# Minibinder variants against a Buchnera aphidicola sulfurtransferase

Target, the sulfurtransferase from Buchnera aphidicola: MKKWNKKFAQSIANKLKINLNTNHWNIIFCMRDFYKKYNITPSTRMLLTYMKKKNIFLTSQDLFILFPKGFMKYASQISGLPANSNCF

Starting binder: SQEENDRGIRQLEHIIRVLEEETGDRPAFAELRRILRRLQRLRGGDSRVIRRLFRRAWRLLDQYFARQGERDSQ

Structure prediction before any mutation:
């Protein structure tokens, strides 16, 4: 399995036609930090709460603007995390 | 599959444990612990019941994080 790094994330984002900016990177690193701590890919609600604790104040609407074709699907791919298997 | 269910049980146990340690608030997670115990007892049982329990557990976790976001905004 390929090790995750910023170049890998950028490669996937390019294929998805997403231009990564600072807000994208903040989201990506928060998702990976959450996964390291809790061993699950966060839901949108979990992620927003976690980001707020790190003084990153994005709304759900901001996430959909930043990842317009499906936030959790594409954000998890770019972050190198398992698909949200907690959606039952 | 049973392998997926076992992984889900391990995931639930882990996040509940981390949250209890962070907050020191075991009562807040009592219902999640009850669901975890039921999942452990029902291992290999009816897949529809097991899926319903997982959905309930993850919904409770999602609600917990939503409430924490509201409290931390003070």
């Amino acid at each position: 399995m390929k090790k995750w790094n910023k170049k890998f994330a950028q490669s996937i984002a390019n294929k998805l036609k997403i231009n990564l900016n600072t807000n994208h990177w903040n989201i990506i690193f928060c998702m990976r930090d959450f996964y390291k701590k809790y061993n699950i890919t966060p839901s949108t609600r979990m992620l927003l709460t976690y980001m707020k604790k790190k003084n990153i104040f994005l709304t759900s609407q901001d996430l959909f603007i930043l990842f317009p074709k499906g936030f959790m699907k594409y954000a998890s791919q770019i972050s190198g995390l398992p698909a949200n298997s907690n959606c039952f | 599959s049973q392998e997926e269910n076992d992984r889900g049980i391990r995931q639930l146990e882990h996040i509940i444990r981390v949250l209890e340690e962070e907050t020191g608030d075991r009562p807040a997670f009592a219902e999640l612990r009850r669901i975890l115990r039921r999942l452990q007892r029902l291992r290999g049982g009816d897949s529809r019941v097991i899926r319903r329990l997982f959905r309930r557990a993850w919904r409770l976790l999602d609600q917990y994080f939503a409430r924490q976001g509201e409290r931390d905004s003070q």

All structures and outcomes here are computed predictions of the interface, and none was measured in a laboratory.

## H14I + D62Y

H14I + D62Y greatly reduced predicted binding relative to the starting binder, the first baseline. On helix 1, binder H14 had hydrogen-bonded to the backbone of target K37. On helix 3, binder D62 had hydrogen-bonded to target S43 and formed a salt bridge with R45. The variant had no reliable placement. Isoleucine's side chain cannot hydrogen-bond and tyrosine lacks the charge, so either could be responsible.

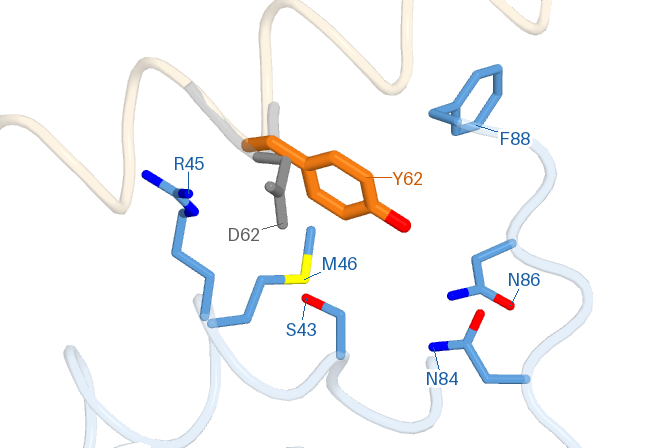
D62Y near target S43 and R45, with the old side chain gray, the new one orange and target residues blue. Dashes in these pictures mark polar contacts in a single prediction; the description keeps to bonds found in a majority of the models.

## L19E + F65V

With L19E + F65V, predicted binding fell sharply, and no dependable complex emerged. Binder L19, on helix 1, had rested against target Y38, while binder F65, on helix 3, sat among target F34, Y38, M46 and T49. A new charge and a shorter side chain probably suit this largely hydrophobic patch poorly.

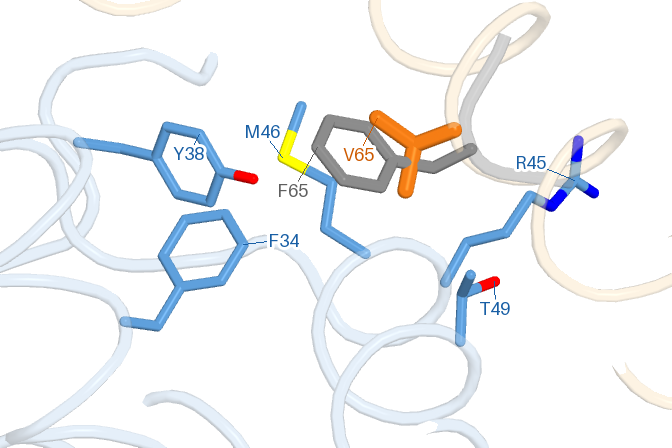
F65V, overlaid on the baseline pose, with target F34, Y38, M46 and T49.

## R55K

R55K left predicted binding essentially unchanged and was not kept. The arginine on binder helix 3 had touched target F88, whereas lysine made no lasting contact, suggesting that this interaction contributed little.

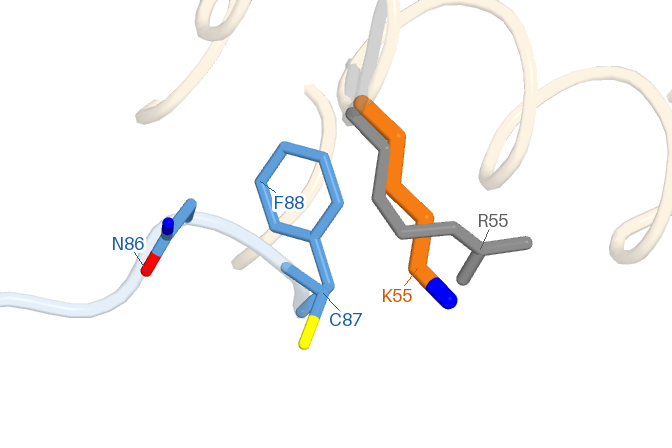
R55K near target N86, C87 and F88.

## L19F + E22Y

L19F + E22Y was computed to be strongly unfavorable. Binder E22, on helix 1, had formed a salt bridge with target K37 and a hydrogen bond to Y38, the ring that binder L19 touched. The variant could not be placed with confidence. It gave up the charge, and the larger rings may have crowded this site.

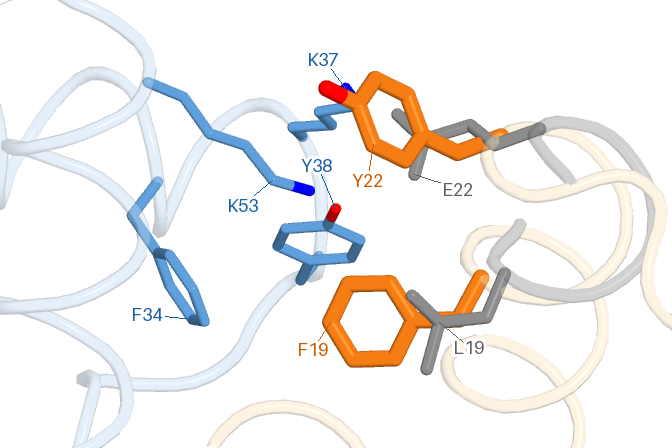
L19F + E22Y, overlaid on the baseline pose, with target K37 and Y38.

## L61A + F65G

Predicted binding was greatly reduced by L61A + F65G, which left the binder's position uncertain. Binder L61, on helix 3, had only grazed target M46, so losing the well-packed F65 ring seems the likelier cause. Glycine may also have destabilized the helix.

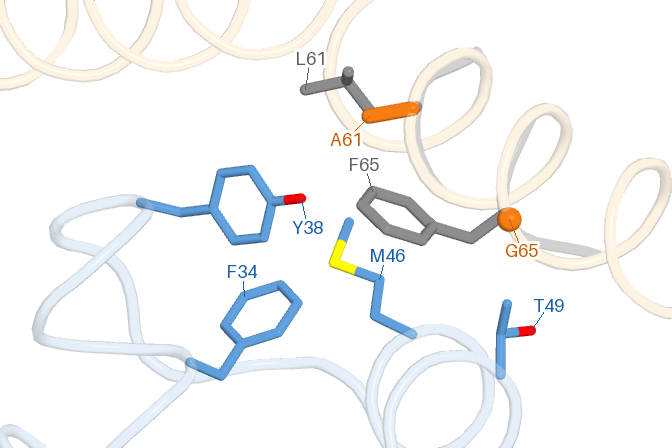
L61A + F65G, overlaid on the baseline pose, with target F34, Y38 and M46.

## E22L + D72W

E22L + D72W reduced predicted binding, and the binder adopted a different pose. Binder position 22 lost its polar links to target K37 and Y38. The leucine instead lay against target T49, Y50 and K53, with a backbone hydrogen bond to K53. Near the end of binder helix 3, D72 had brushed target K53, while W72 leaned on target K52.

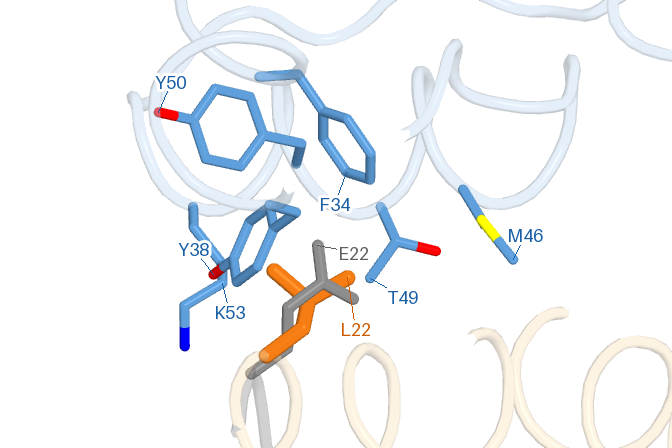
E22L with target T49, Y50 and K53, the baseline binder overlaid on the new pose.

## H14T + L61V

H14T + L61V was computed to be unfavorable. Binder T14 still touched target N39 but lacked histidine's contacts with K37 and Y38, and binder I15 came away from target I40. Binder V61 grazed target M46 as leucine had. The contacts suggest that threonine was too short, though neither mutation was tested alone.

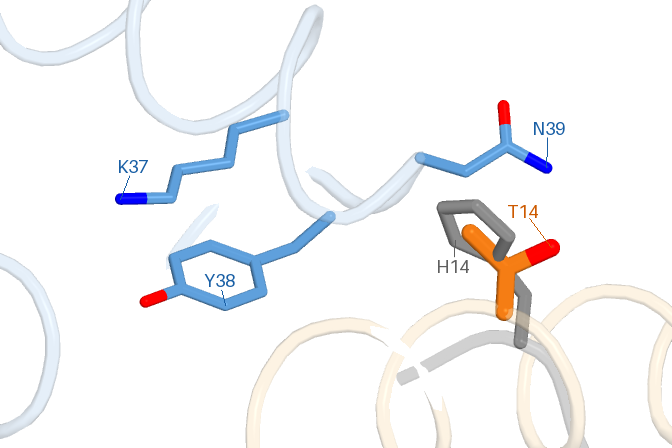
H14T beside target K37, Y38 and N39.

## E22L

On its own, E22L reduced predicted binding. The pose shifted again, with the leucine against target T49 and Y50 and a backbone hydrogen bond to K53. A shift therefore did not require D72W, and glutamate's bonds to target K37 and Y38 probably help hold helix 1 in register.

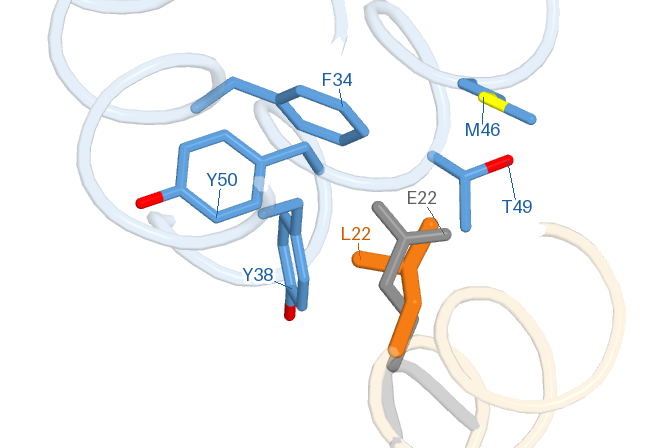
E22L with target Y38, T49 and Y50, the baseline binder overlaid on the new pose.

## G69A

Predicted binding was reduced with G69A. Binder G69, late in helix 3, had made a backbone hydrogen bond to target K52, whereas alanine only skimmed target T49 and K52. Even a methyl group may prevent the close approach needed here.

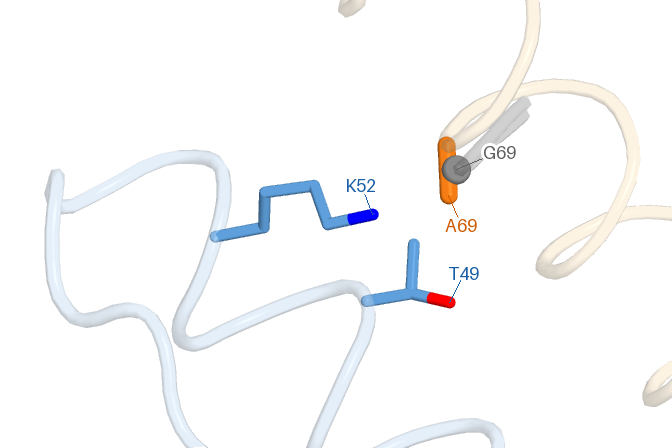
G69A beside target T49 and K52.

## L19A

The single mutation L19A greatly reduced predicted binding. Alanine scarcely reached target Y38, and binder E22 stopped packing against target K37. Leucine appears both to cover the tyrosine ring and to support the neighboring contact.

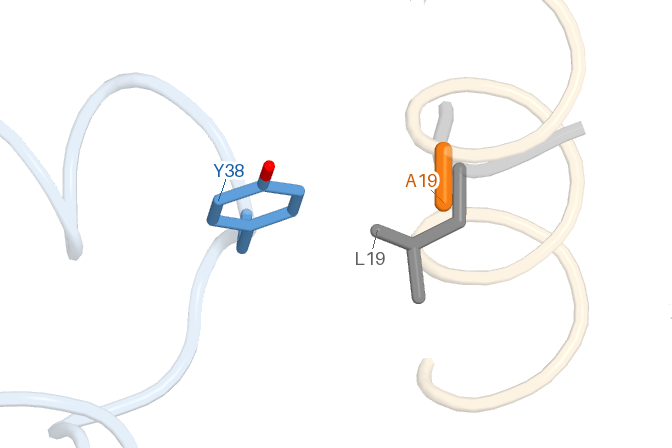
L19A beside target Y38.

## W58T + F65S

W58T + F65S was computed to be highly unfavorable, with no trustworthy binding mode. Binder W58, on helix 3, had lain against target loop residues I40 and F88. Small polar replacements probably left both that site and the patch around target M46 poorly covered.

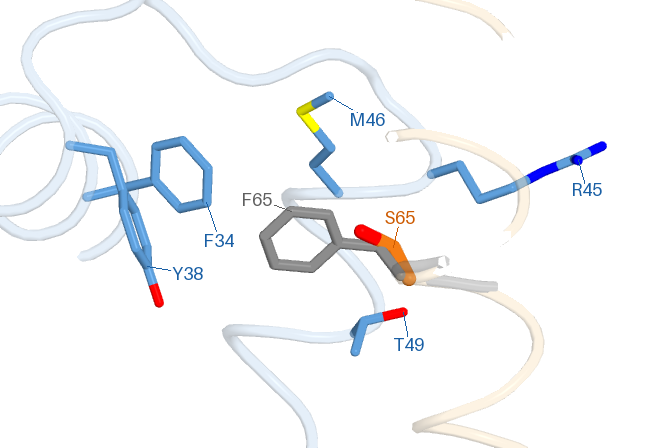
F65S, overlaid on the baseline pose, with target F34, Y38, M46 and T49.

## F54Y

F54Y improved predicted binding, and this design became the baseline. On binder helix 3, tyrosine kept phenylalanine's packing against target F88, while binder W58 gained contacts with target S43 and N84. No hydrogen bond from the hydroxyl to the target appeared, so the benefit may have come indirectly from better seating of the tryptophan.

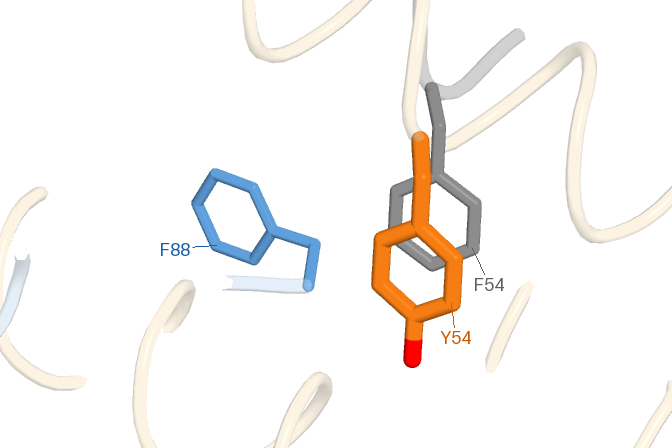
F54Y beside target F88.

## L61I + D72R

Against the new baseline, L61I + D72R reduced predicted binding. Binder L61 now packed against target F88, but isoleucine only grazed M46. Binder R72 lost aspartate's faint contacts with target K52 and K53. Binder W58 also lost its recent gains, and E22 its packing against target K37. Either isoleucine's branching near the backbone or repulsion between arginine and the lysines could explain this.

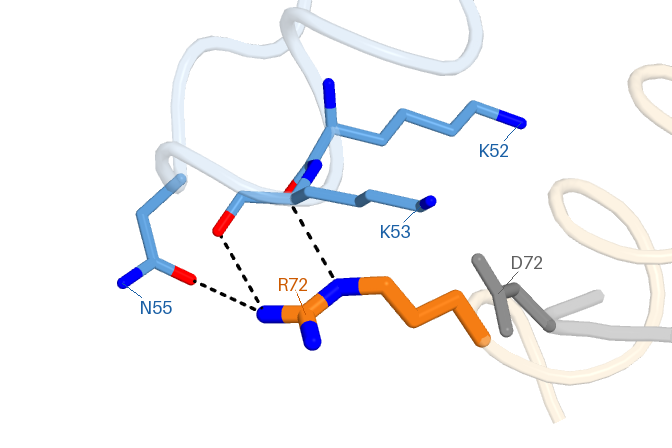
D72R near target K52, K53 and N55.

## L12R + F65A

A large reduction in predicted binding followed L12R + F65A, and the pose was unresolved. Binder L12, on helix 1, had contacted target F88. The design put a charge at that nonpolar contact and removed the ring facing target F34, Y38 and M46, both plausibly costly.

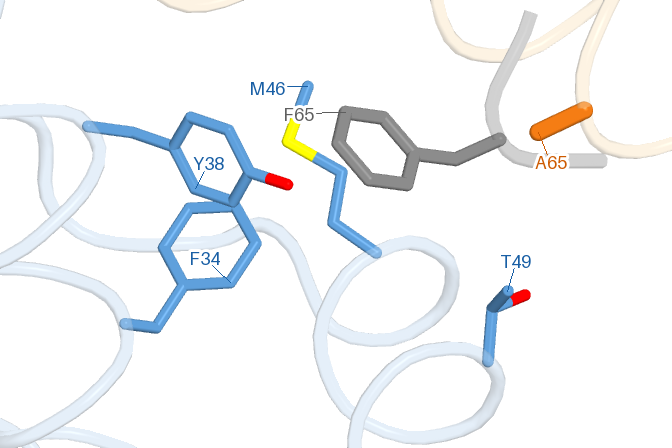
F65A, overlaid on the baseline pose, with target F34, Y38 and M46.

## Y54R + D62N

Y54R + D62N was computed to be favorable, and both mutations were carried forward. Binder R54 lay along target C87 and F88 and hydrogen-bonded to the backbone of F88. That residue ends the target chain, so its carboxylate may favor a positive partner. Binder I15 and A57 also gained packing on target F88, and binder W58 traded target S43 for C87.

Binder N62 kept the hydrogen bond to target S43 but lost the R45 salt bridge, and binder E22 lost its packing against target K37. Arginine looks the likelier source of the gain, but it was not tested alone.

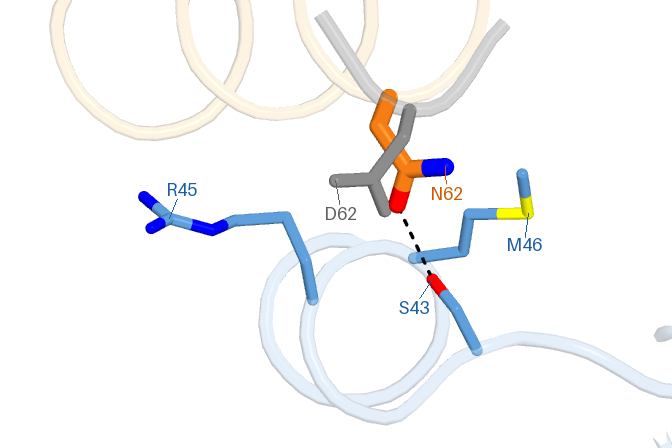
D62N beside target S43, R45 and M46.

## R54E + Q68Y

R54E + Q68Y sharply reduced predicted binding. Binder E54 lost target F88 and hardly reached C87, consistent with an acid being repelled by the target's C-terminus. Further along helix 3, binder Q68 had brushed target T49, while Y68 found no stable partner. Binder I15 also left target F88, and binder F65 and G69 lost their backbone hydrogen bonds to the target. Either mutation could have contributed.

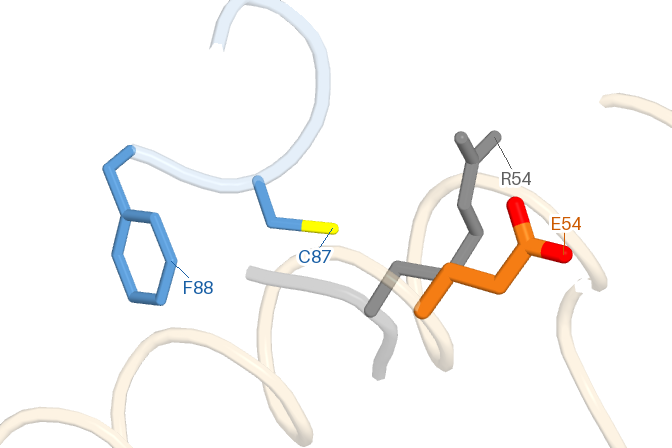
R54E beside target C87 and F88.

## W58F + F65L

Predicted binding was much reduced with W58F + F65L, and no convincing pose was found. Binder W58 had spanned target I40, M46, N84, N86, C87 and F88, while binder F65 covered the patch around target Y38. Both replacements were hydrophobic but smaller, suggesting that size and shape matter at one or both positions.

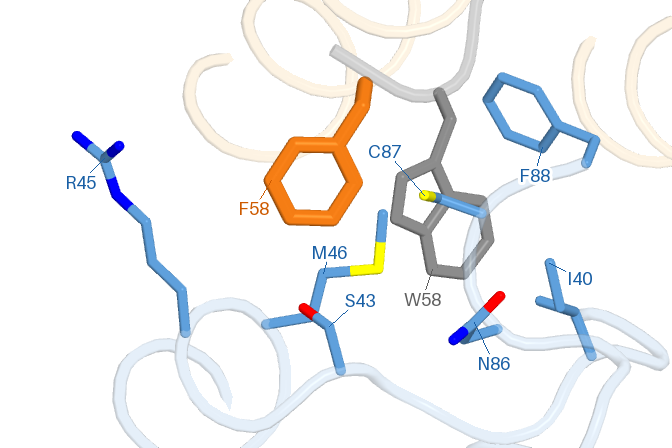
W58F among target I40, M46, C87 and F88.

## W58N + A66D

W58N + A66D was computed to be unfavorable. Of tryptophan's target partners, binder N58 retained only C87, and binder I15 and L61 lost their packing on target F88. On helix 3, binder D66 turned alanine's packing against target R45 into a salt bridge, which apparently could not make up for the missing ring.

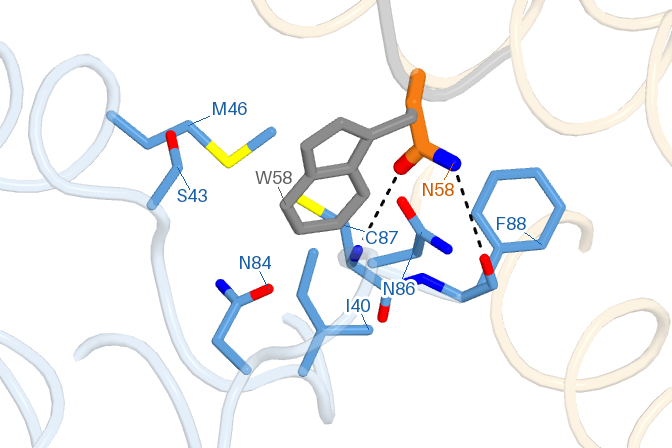
W58N among target I40, N84, C87 and F88.

## N62D + Y64W

Predicted binding improved with N62D + Y64W, and both mutations were kept. Binder D62 restored the salt bridge to target R45 while retaining the S43 hydrogen bond. Binder E22 regained its packing against target K37, and binder R55 met target C87. Position 64, on binder helix 3, made no consistent target contact with either ring. The restored charge is the simplest explanation, although an indirect effect of W64 remains possible.

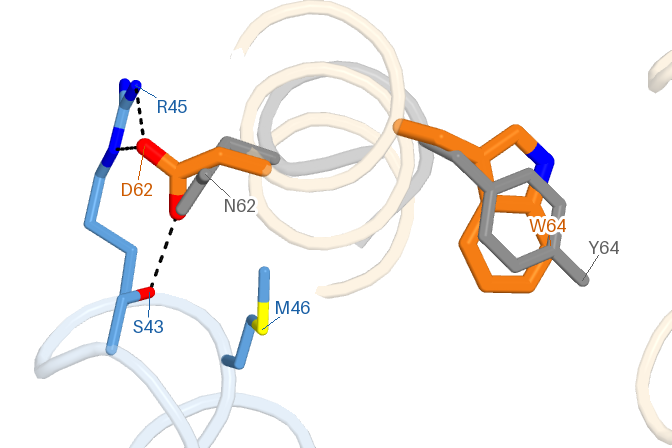
N62D + Y64W with target S43, R45 and M46.

## The best design: F54R + Y64W

The last design ranked best, with predicted binding greatly improved over the start. Its net mutations were F54R + Y64W, since position 62 had returned to aspartate.

Final binder: SQEENDRGIRQLEHIIRVLEEETGDRPAFAELRRILRRLQRLRGGDSRVIRRLRRRAWRLLDQWFARQGERDSQ

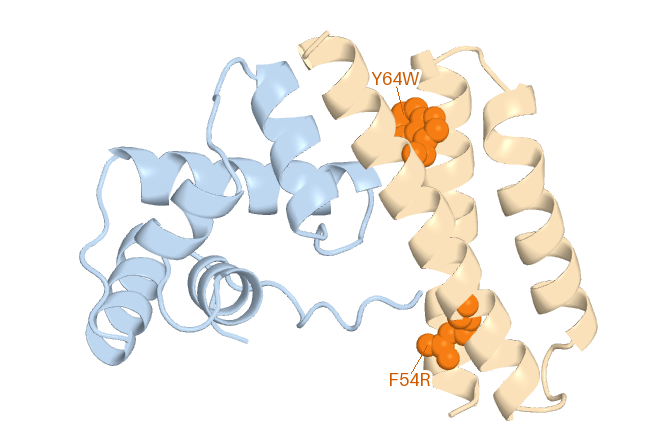
The final complex, with the target pale blue, the binder pale orange and the side chains changed by F54R + Y64W as orange spheres.

## What the predictions favor

The predictions favor large aromatics on binder helix 3: W58 against target I40, M46 and the C-terminal loop, and F65 against target F34, Y38, M46 and T49. Every design that shrank either had reduced predicted binding, though all carried a second mutation. Nonpolar binder residues complete this surface, with L19 on target Y38, and L12, I15, A57 and L61 around target F88.

Around that core, the favored polar pairings are binder E22 with target K37 and Y38, binder D62 with target S43 and R45, and binder H14 and R54 with the target backbone at K37 and F88, respectively.

Single mutations argue most directly against shortening binder L19 to alanine, making E22 nonpolar or adding a side chain at G69. Paired mutations also caution against an acid at binder position 54 and charges at 12 or 19.